Our target was a bacterial acetyltransferase of the GCN5 family, a group of enzymes that transfer acetyl groups from acetyl-CoA. The site combined tyrosine-bearing strand surface, one face of a helix and the neighboring loops.

Here is the target sequence: MKRSYPDVLDPALVGTYPASAMSGGGYVWDAVLEYRVWCHPERGAVDLDDGSDYYYSFASFADAFSFAEATEGAEKPLALIVQEEYIDEPTPGAYRHVKERRIAEWQVEFLSRPRRTPRTIPDFMAPDAPSNRLAIIRGQA

And here is the starting nanobody: QLQLVESGGGLVQAGGSMRLSCAASRNVYGYVVGWHRQAPGKQRELVAFILFGFTFYADSVKGRFTISRDNTKNTVYLQMNSLKVEDTAVYYCAARVPSRPGEYWGQGTQVTVSS

Predicted structure:
Amino acid sequence: MKRSYPDVLDPALVGTYPASAMSGGGYVWDAVLEYRVWCHPERGAVDLDDGSDYYYSFASFADAFSFAEATEGAEKPLALIVQEEYIDEPTPGAYRHVKERRIAEWQVEFLSRPRRTPRTIPDFMAPDAPSNRLAIIRGQA
Amino acid sequence: QLQLVESGGGLVQAGGSMRLSCAASRNVYGYVVGWHRQAPGKQRELVAFILFGFTFYADSVKGRFTISRDNTKNTVYLQMNSLKVEDTAVYYCAARVPSRPGEYWGQGTQVTVSS
């Protein structure tokens, strides 16, 4: 059951987080808050409210995945993550360290990146950062 | 608007069976509907839930409890078999809407398992 994807930070808070979150981005992650399975009536999910998309929240990837596989019109699970700090890229190749907490929906595959440490962003932003810093922060080096 | 009413609780001997019912005042298909329980001096814990055809069970009740639904009666059931003294608790039905915080709760029904 465990090993592939992190446990959520606080199982008691699953289902209490805002629906509105950043869609991807930020390069780093601090914790998973919940796993979300979005359901789409236009793809065959049950229409609960005038064709509106909706989601369910899960404390584990395994439960989210099992539900998604069994449910017509559901997409594969996303992770709602917290970023205590992050890297913004307002134009391609231009990076900005943002010291503000936010939540984001990430593809679960991005959780293969190392969890952020106090050195992760400073090392990436350093004037002498290595030429492969993108591969490092993505867990590819 | 959504009201949940539990019934079926009572006294039962260890090893026995009991079925709890959660009658909803409207259709709850698409809600996460589940049973929680609270034993004296303990925190409320999730026992089981049902969402469409998907079911979940806490480890402590797997193989002994079965959750099911009858949409024609807007009712969710918890069949409890092989009951143990530690299953003694007030059992609450709860329903959660998708995509938003908040839950609807029933009043609870007492289940007492005697040895």

The strand offered Tyr54, Tyr55, Tyr56 and Phe58, the helix Asp63, Ser66 and Phe67, and the loops residues such as Thr16 and Val46. Numbering runs sequentially along each chain, without an antibody scheme.

Nothing was measured: the structures were predicted, and every effect on binding was judged from a model's assessment of the interface. Each candidate was built from and compared with the best design so far, which I'll call the reference.

## Candidate 1: L51R

Let's begin in CDR2, where L51R was computed to be unfavorable. Leu51 had rested against the target's Tyr56 and Phe67, whereas the arginine variant could not be placed reliably. A charge was probably a poor match for those rings.

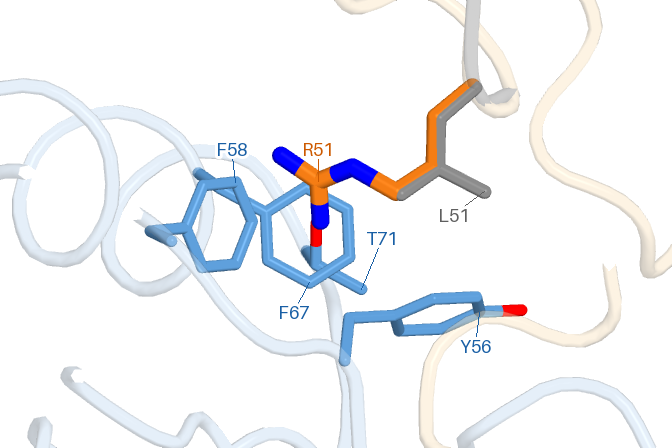
L51R overlaid on the reference pose, with the old side chain gray, the new one orange, and target Tyr56, Phe58 and Phe67 blue. Each close-up shows one of several predicted models, with close polar atoms joined by dashes; only those that persist from model to model count as bonds in the text.

## Candidate 2: G30N

In CDR1, G30N scored below the reference. The backbone of Gly30 had hydrogen-bonded to target Tyr56, and with asparagine the binding geometry became uncertain. There may have been little room for a side chain.

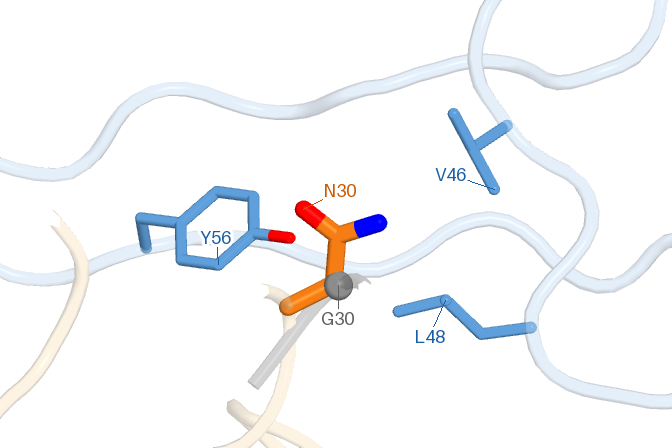
G30N beside target Val46, Leu48 and Tyr56.

## Candidate 3: G30Y

G30Y also ranked worse, leaving no dependable picture of that backbone bond. Two quite different replacements thus suggested that glycine's small size or backbone freedom mattered here.

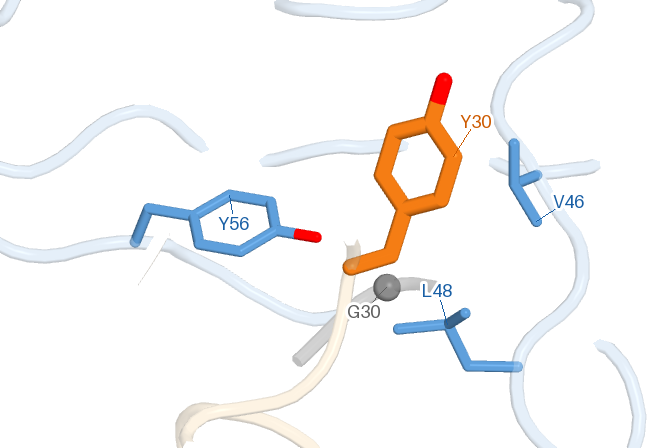
G30Y beside target Val46, Leu48 and Tyr56.

## Candidate 4: S99G

Over in CDR3, S99G was predicted to be deleterious. Ser99 had touched target Tyr54 and Tyr55, hydrogen-bonding to the latter's backbone through both its own backbone and its hydroxyl. The variant's pose was unresolved, but losing the hydroxyl and loosening the loop were plausible costs.

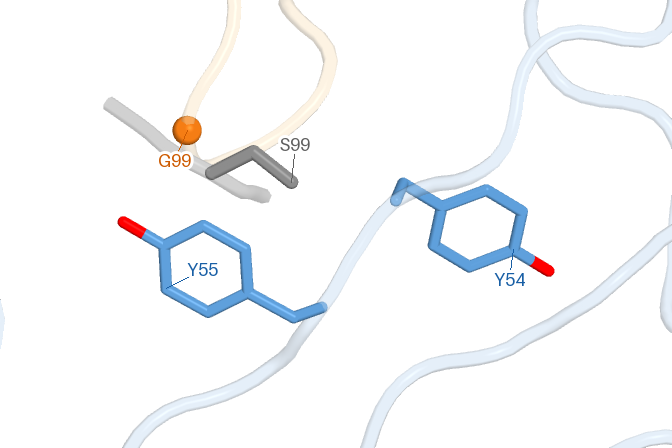
S99G with target Tyr54 and Tyr55.

## Candidate 5: L51Q/S99G

The pair L51Q/S99G scored below the reference. It made an aromatic-facing leucine polar and removed the hydroxyl that had bonded to target Tyr55, and no trustworthy pose emerged. Since S99G was unfavorable alone, the glutamine's share remained unknown.

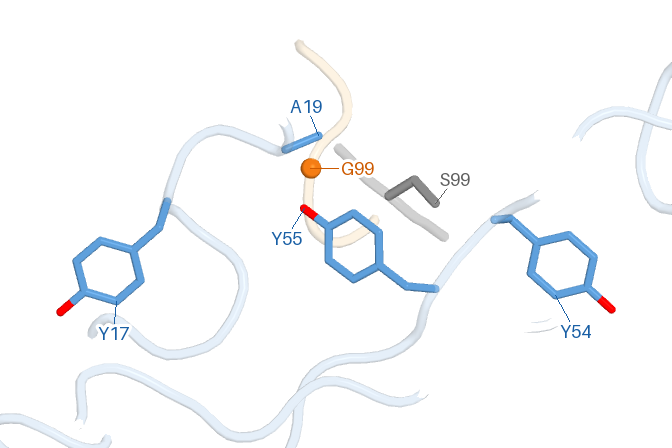
The S99G edit of this pair, with target Tyr17, Ala19, Tyr54 and Tyr55.

## Candidate 6: P101T

P101T, in CDR3, ranked worse. Pro101 had leaned on target Thr16, while the threonine variant found no clear placement. Proline's ring may have helped shape the loop, though the contacts could not establish that.

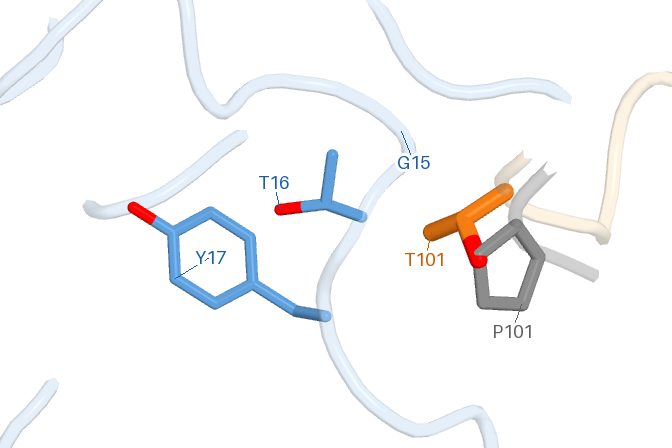
P101T overlaid on the reference pose, near target Gly15, Thr16 and Tyr17.

## Candidate 7: L51F

L51F was computed to be favorable and became the reference. Phe51 kept leucine's contacts with target Tyr56 and Phe67 and added Phe58, so a hydrophobic ring seemed to suit this aromatic patch.

Elsewhere, binder Phe54, Pro98 and Arg100 reached target Phe58, Leu48 and Asp49, respectively. In exchange, Ser99 lost its contact with target Tyr54 and its backbone-to-backbone bond with Tyr55, and Pro101 left target Thr16.

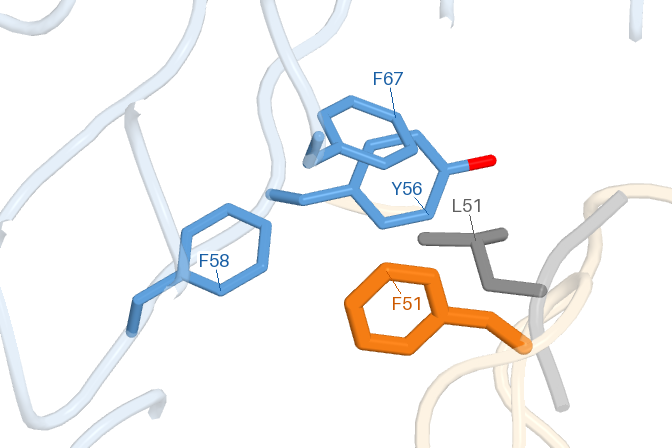
L51F among target Tyr56, Phe58 and Phe67.

## Candidate 8: F54K

F54K, in CDR2, ranked far worse. The binder's Phe54 had lain against target Phe58, Asp63 and Phe67, and lysine left the complex poorly defined. You might expect lysine to pair with the aspartate, but losing the ring apparently outweighed any such attraction.

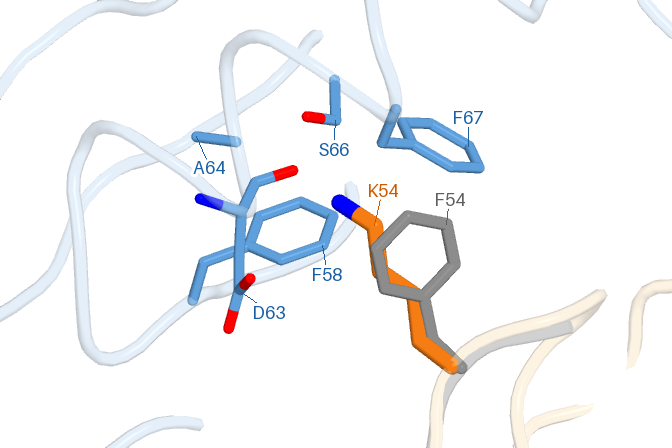
F54K overlaid on the reference pose, near target Phe58, Asp63, Ser66 and Phe67.

## Candidate 9: F56S

F56S scored above the reference and was carried forward. This CDR2 phenylalanine had touched target Asp63 in the starting design, but by now it had no stable partner, and neither did the serine. The contacts did not explain the gain.

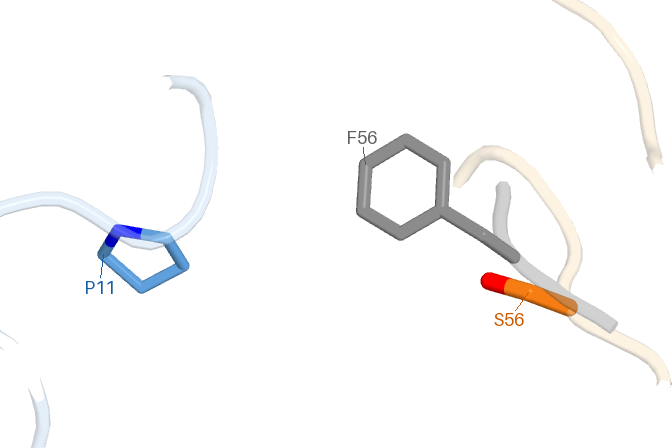
F56S with target Pro11.

## Candidate 10: F51V

Back at position 51, F51V was predicted to be beneficial, giving a new reference. Valine held on to target Tyr56 and Phe67 but gave up Phe58, which binder Phe49 picked up. Binder Phe54 shifted from Phe58 toward Ser66 and Phe67 on the target helix.

The smaller side chain may have let its neighbors settle better, even though Pro98 lost target Leu48 and Arg100 lost a salt bridge to target Asp49.

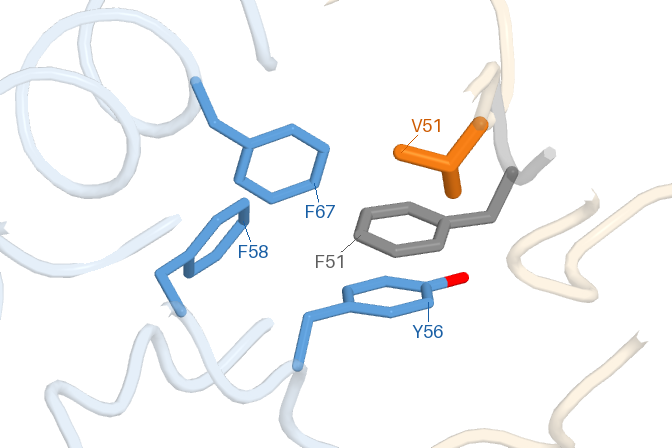
F51V among target Tyr56, Phe58 and Phe67.

## Candidate 11: Y29F

Y29F, in CDR1, was predicted to be neutral and was not kept. Tyrosine had packed against target Val46, while phenylalanine only grazed Val46 and Leu48. The hydroxyl appeared to contribute little.

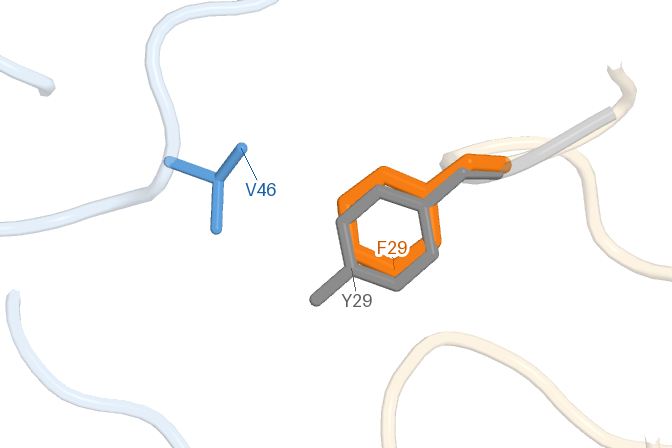
Y29F beside target Val46.

## Candidate 12: V51I/F54Y

Together, V51I/F54Y ranked better, and both edits entered the reference. Isoleucine, one carbon larger than valine, added target Phe58 to the contacts with Tyr56 and Phe67. The binder's new Tyr54 stayed against target Ser66 and Phe67 and hydrogen-bonded to Asp63, which phenylalanine had simply touched. Both changes made chemical sense, but neither could be credited alone.

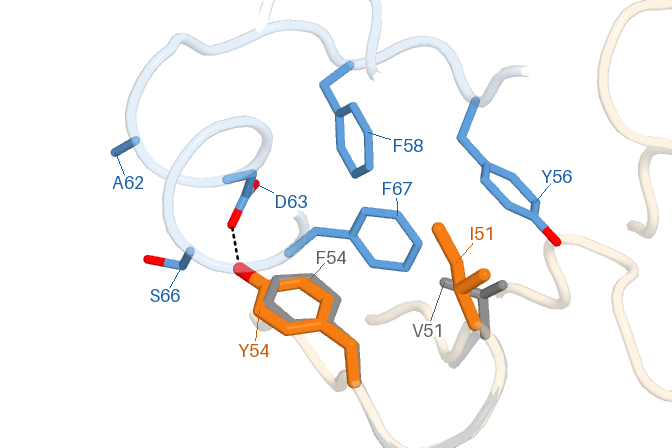
V51I/F54Y with target Tyr56, Phe58, Asp63, Ser66 and Phe67.

## Candidate 13: P101E

P101E scored about level with the reference, so proline stayed. Where Pro101 had sat against target Thr16, glutamate only brushed the stretch from Gly15 to Pro18. Proline was evidently not essential, and why threonine had fared worse remained unclear.

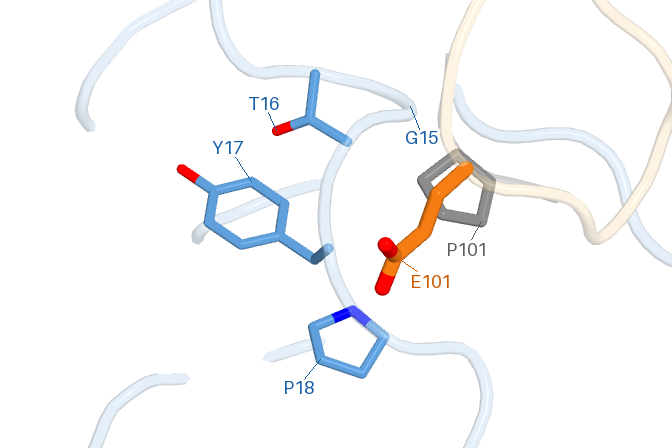
P101E along target Gly15, Thr16, Tyr17 and Pro18.

## Candidate 14: Y54T

Y54T was computed to be unfavorable. Threonine still reached target Phe67, but the Asp63 hydrogen bond and Ser66 contact disappeared, and binder Phe52 lost touch with target Tyr54. Threonine was probably too short to span the helix face.

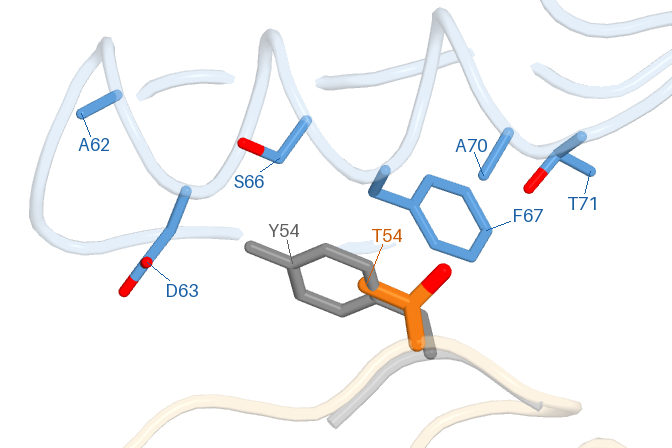
Y54T facing target Asp63, Ser66 and Phe67.

## Candidate 15: S56M

With S56M, the design ranked worse. In this reference, Ser56 had hydrogen-bonded to target Asp63, which methionine merely skimmed. Binder Tyr54 also lost its bond to Asp63, and Phe52 its contact with target Phe67. A longer, nonpolar side chain seemed to disturb this polar corner.

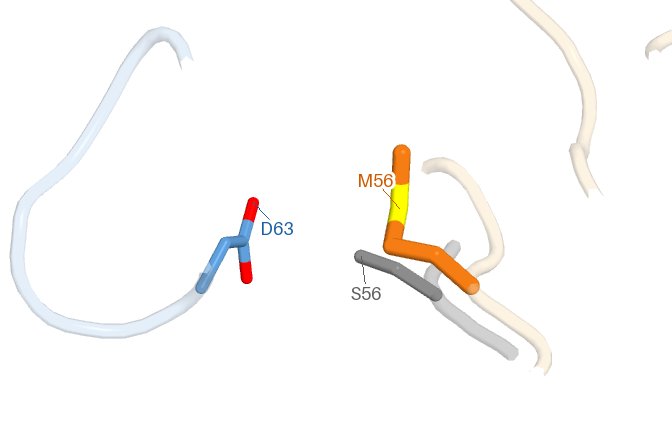
S56M beside target Asp63.

## Candidate 16: P98L

In CDR3, P98L scored far below the reference. Leucine met target Tyr54 and Tyr56 as proline had, but notice the neighbors: Ser99 lost its hydrogen bonds to target Tyr55, and Arg96 lost contact with target Gly15. Proline had probably held the loop in shape for pairing with the strand.

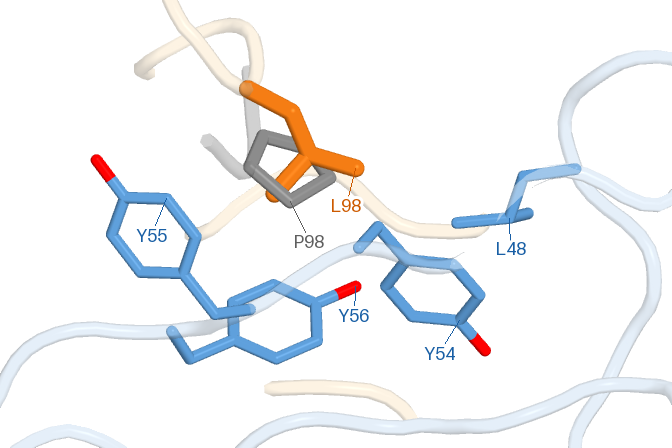
P98L with target Leu48, Tyr54, Tyr55 and Tyr56.

## The design and its target

The best design overall was candidate 12, which differed from the start by L51I/F54Y/F56S. It ranked far better than the start, and its interface was predicted with confidence.

Here is its sequence: QLQLVESGGGLVQAGGSMRLSCAASRNVYGYVVGWHRQAPGKQRELVAFIIFGYTSYADSVKGRFTISRDNTKNTVYLQMNSLKVEDTAVYYCAARVPSRPGEYWGQGTQVTVSS

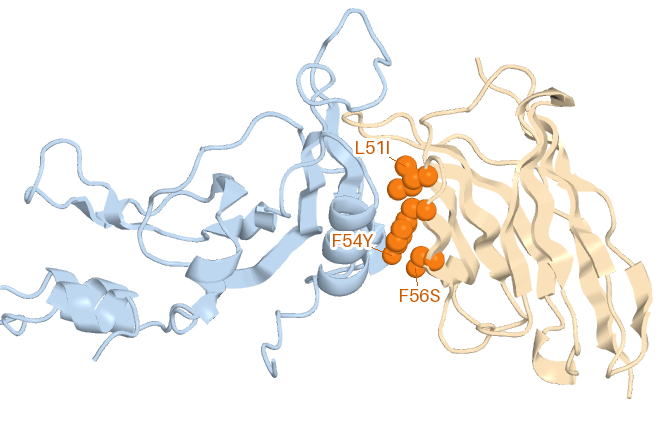
The whole complex, with the target pale blue, the binder pale orange and the side chains changed from the start as orange spheres.

So what did this target want? In CDR2, the predictions favored hydrophobic side chains against the target's Tyr56, Phe58 and Phe67, supplied by Phe49, Phe52 and a branched aliphatic residue at 51. At the helix, they favored an aromatic ring at binder position 54 and a small polar residue at 56, with tyrosine and serine both offering hydroxyls to target Asp63.

In the other loops, they favored preserving backbone hydrogen bonds: Gly30 to target Tyr56, and Ser99, apparently braced by Pro98, to target Tyr55. Binder position 29 tolerated phenylalanine, and 101 tolerated glutamate but not threonine. The predictions argued against positive charge at 51 or 54, a short side chain at 54, nonpolar bulk at 56, and giving up Gly30, Pro98 or Ser99.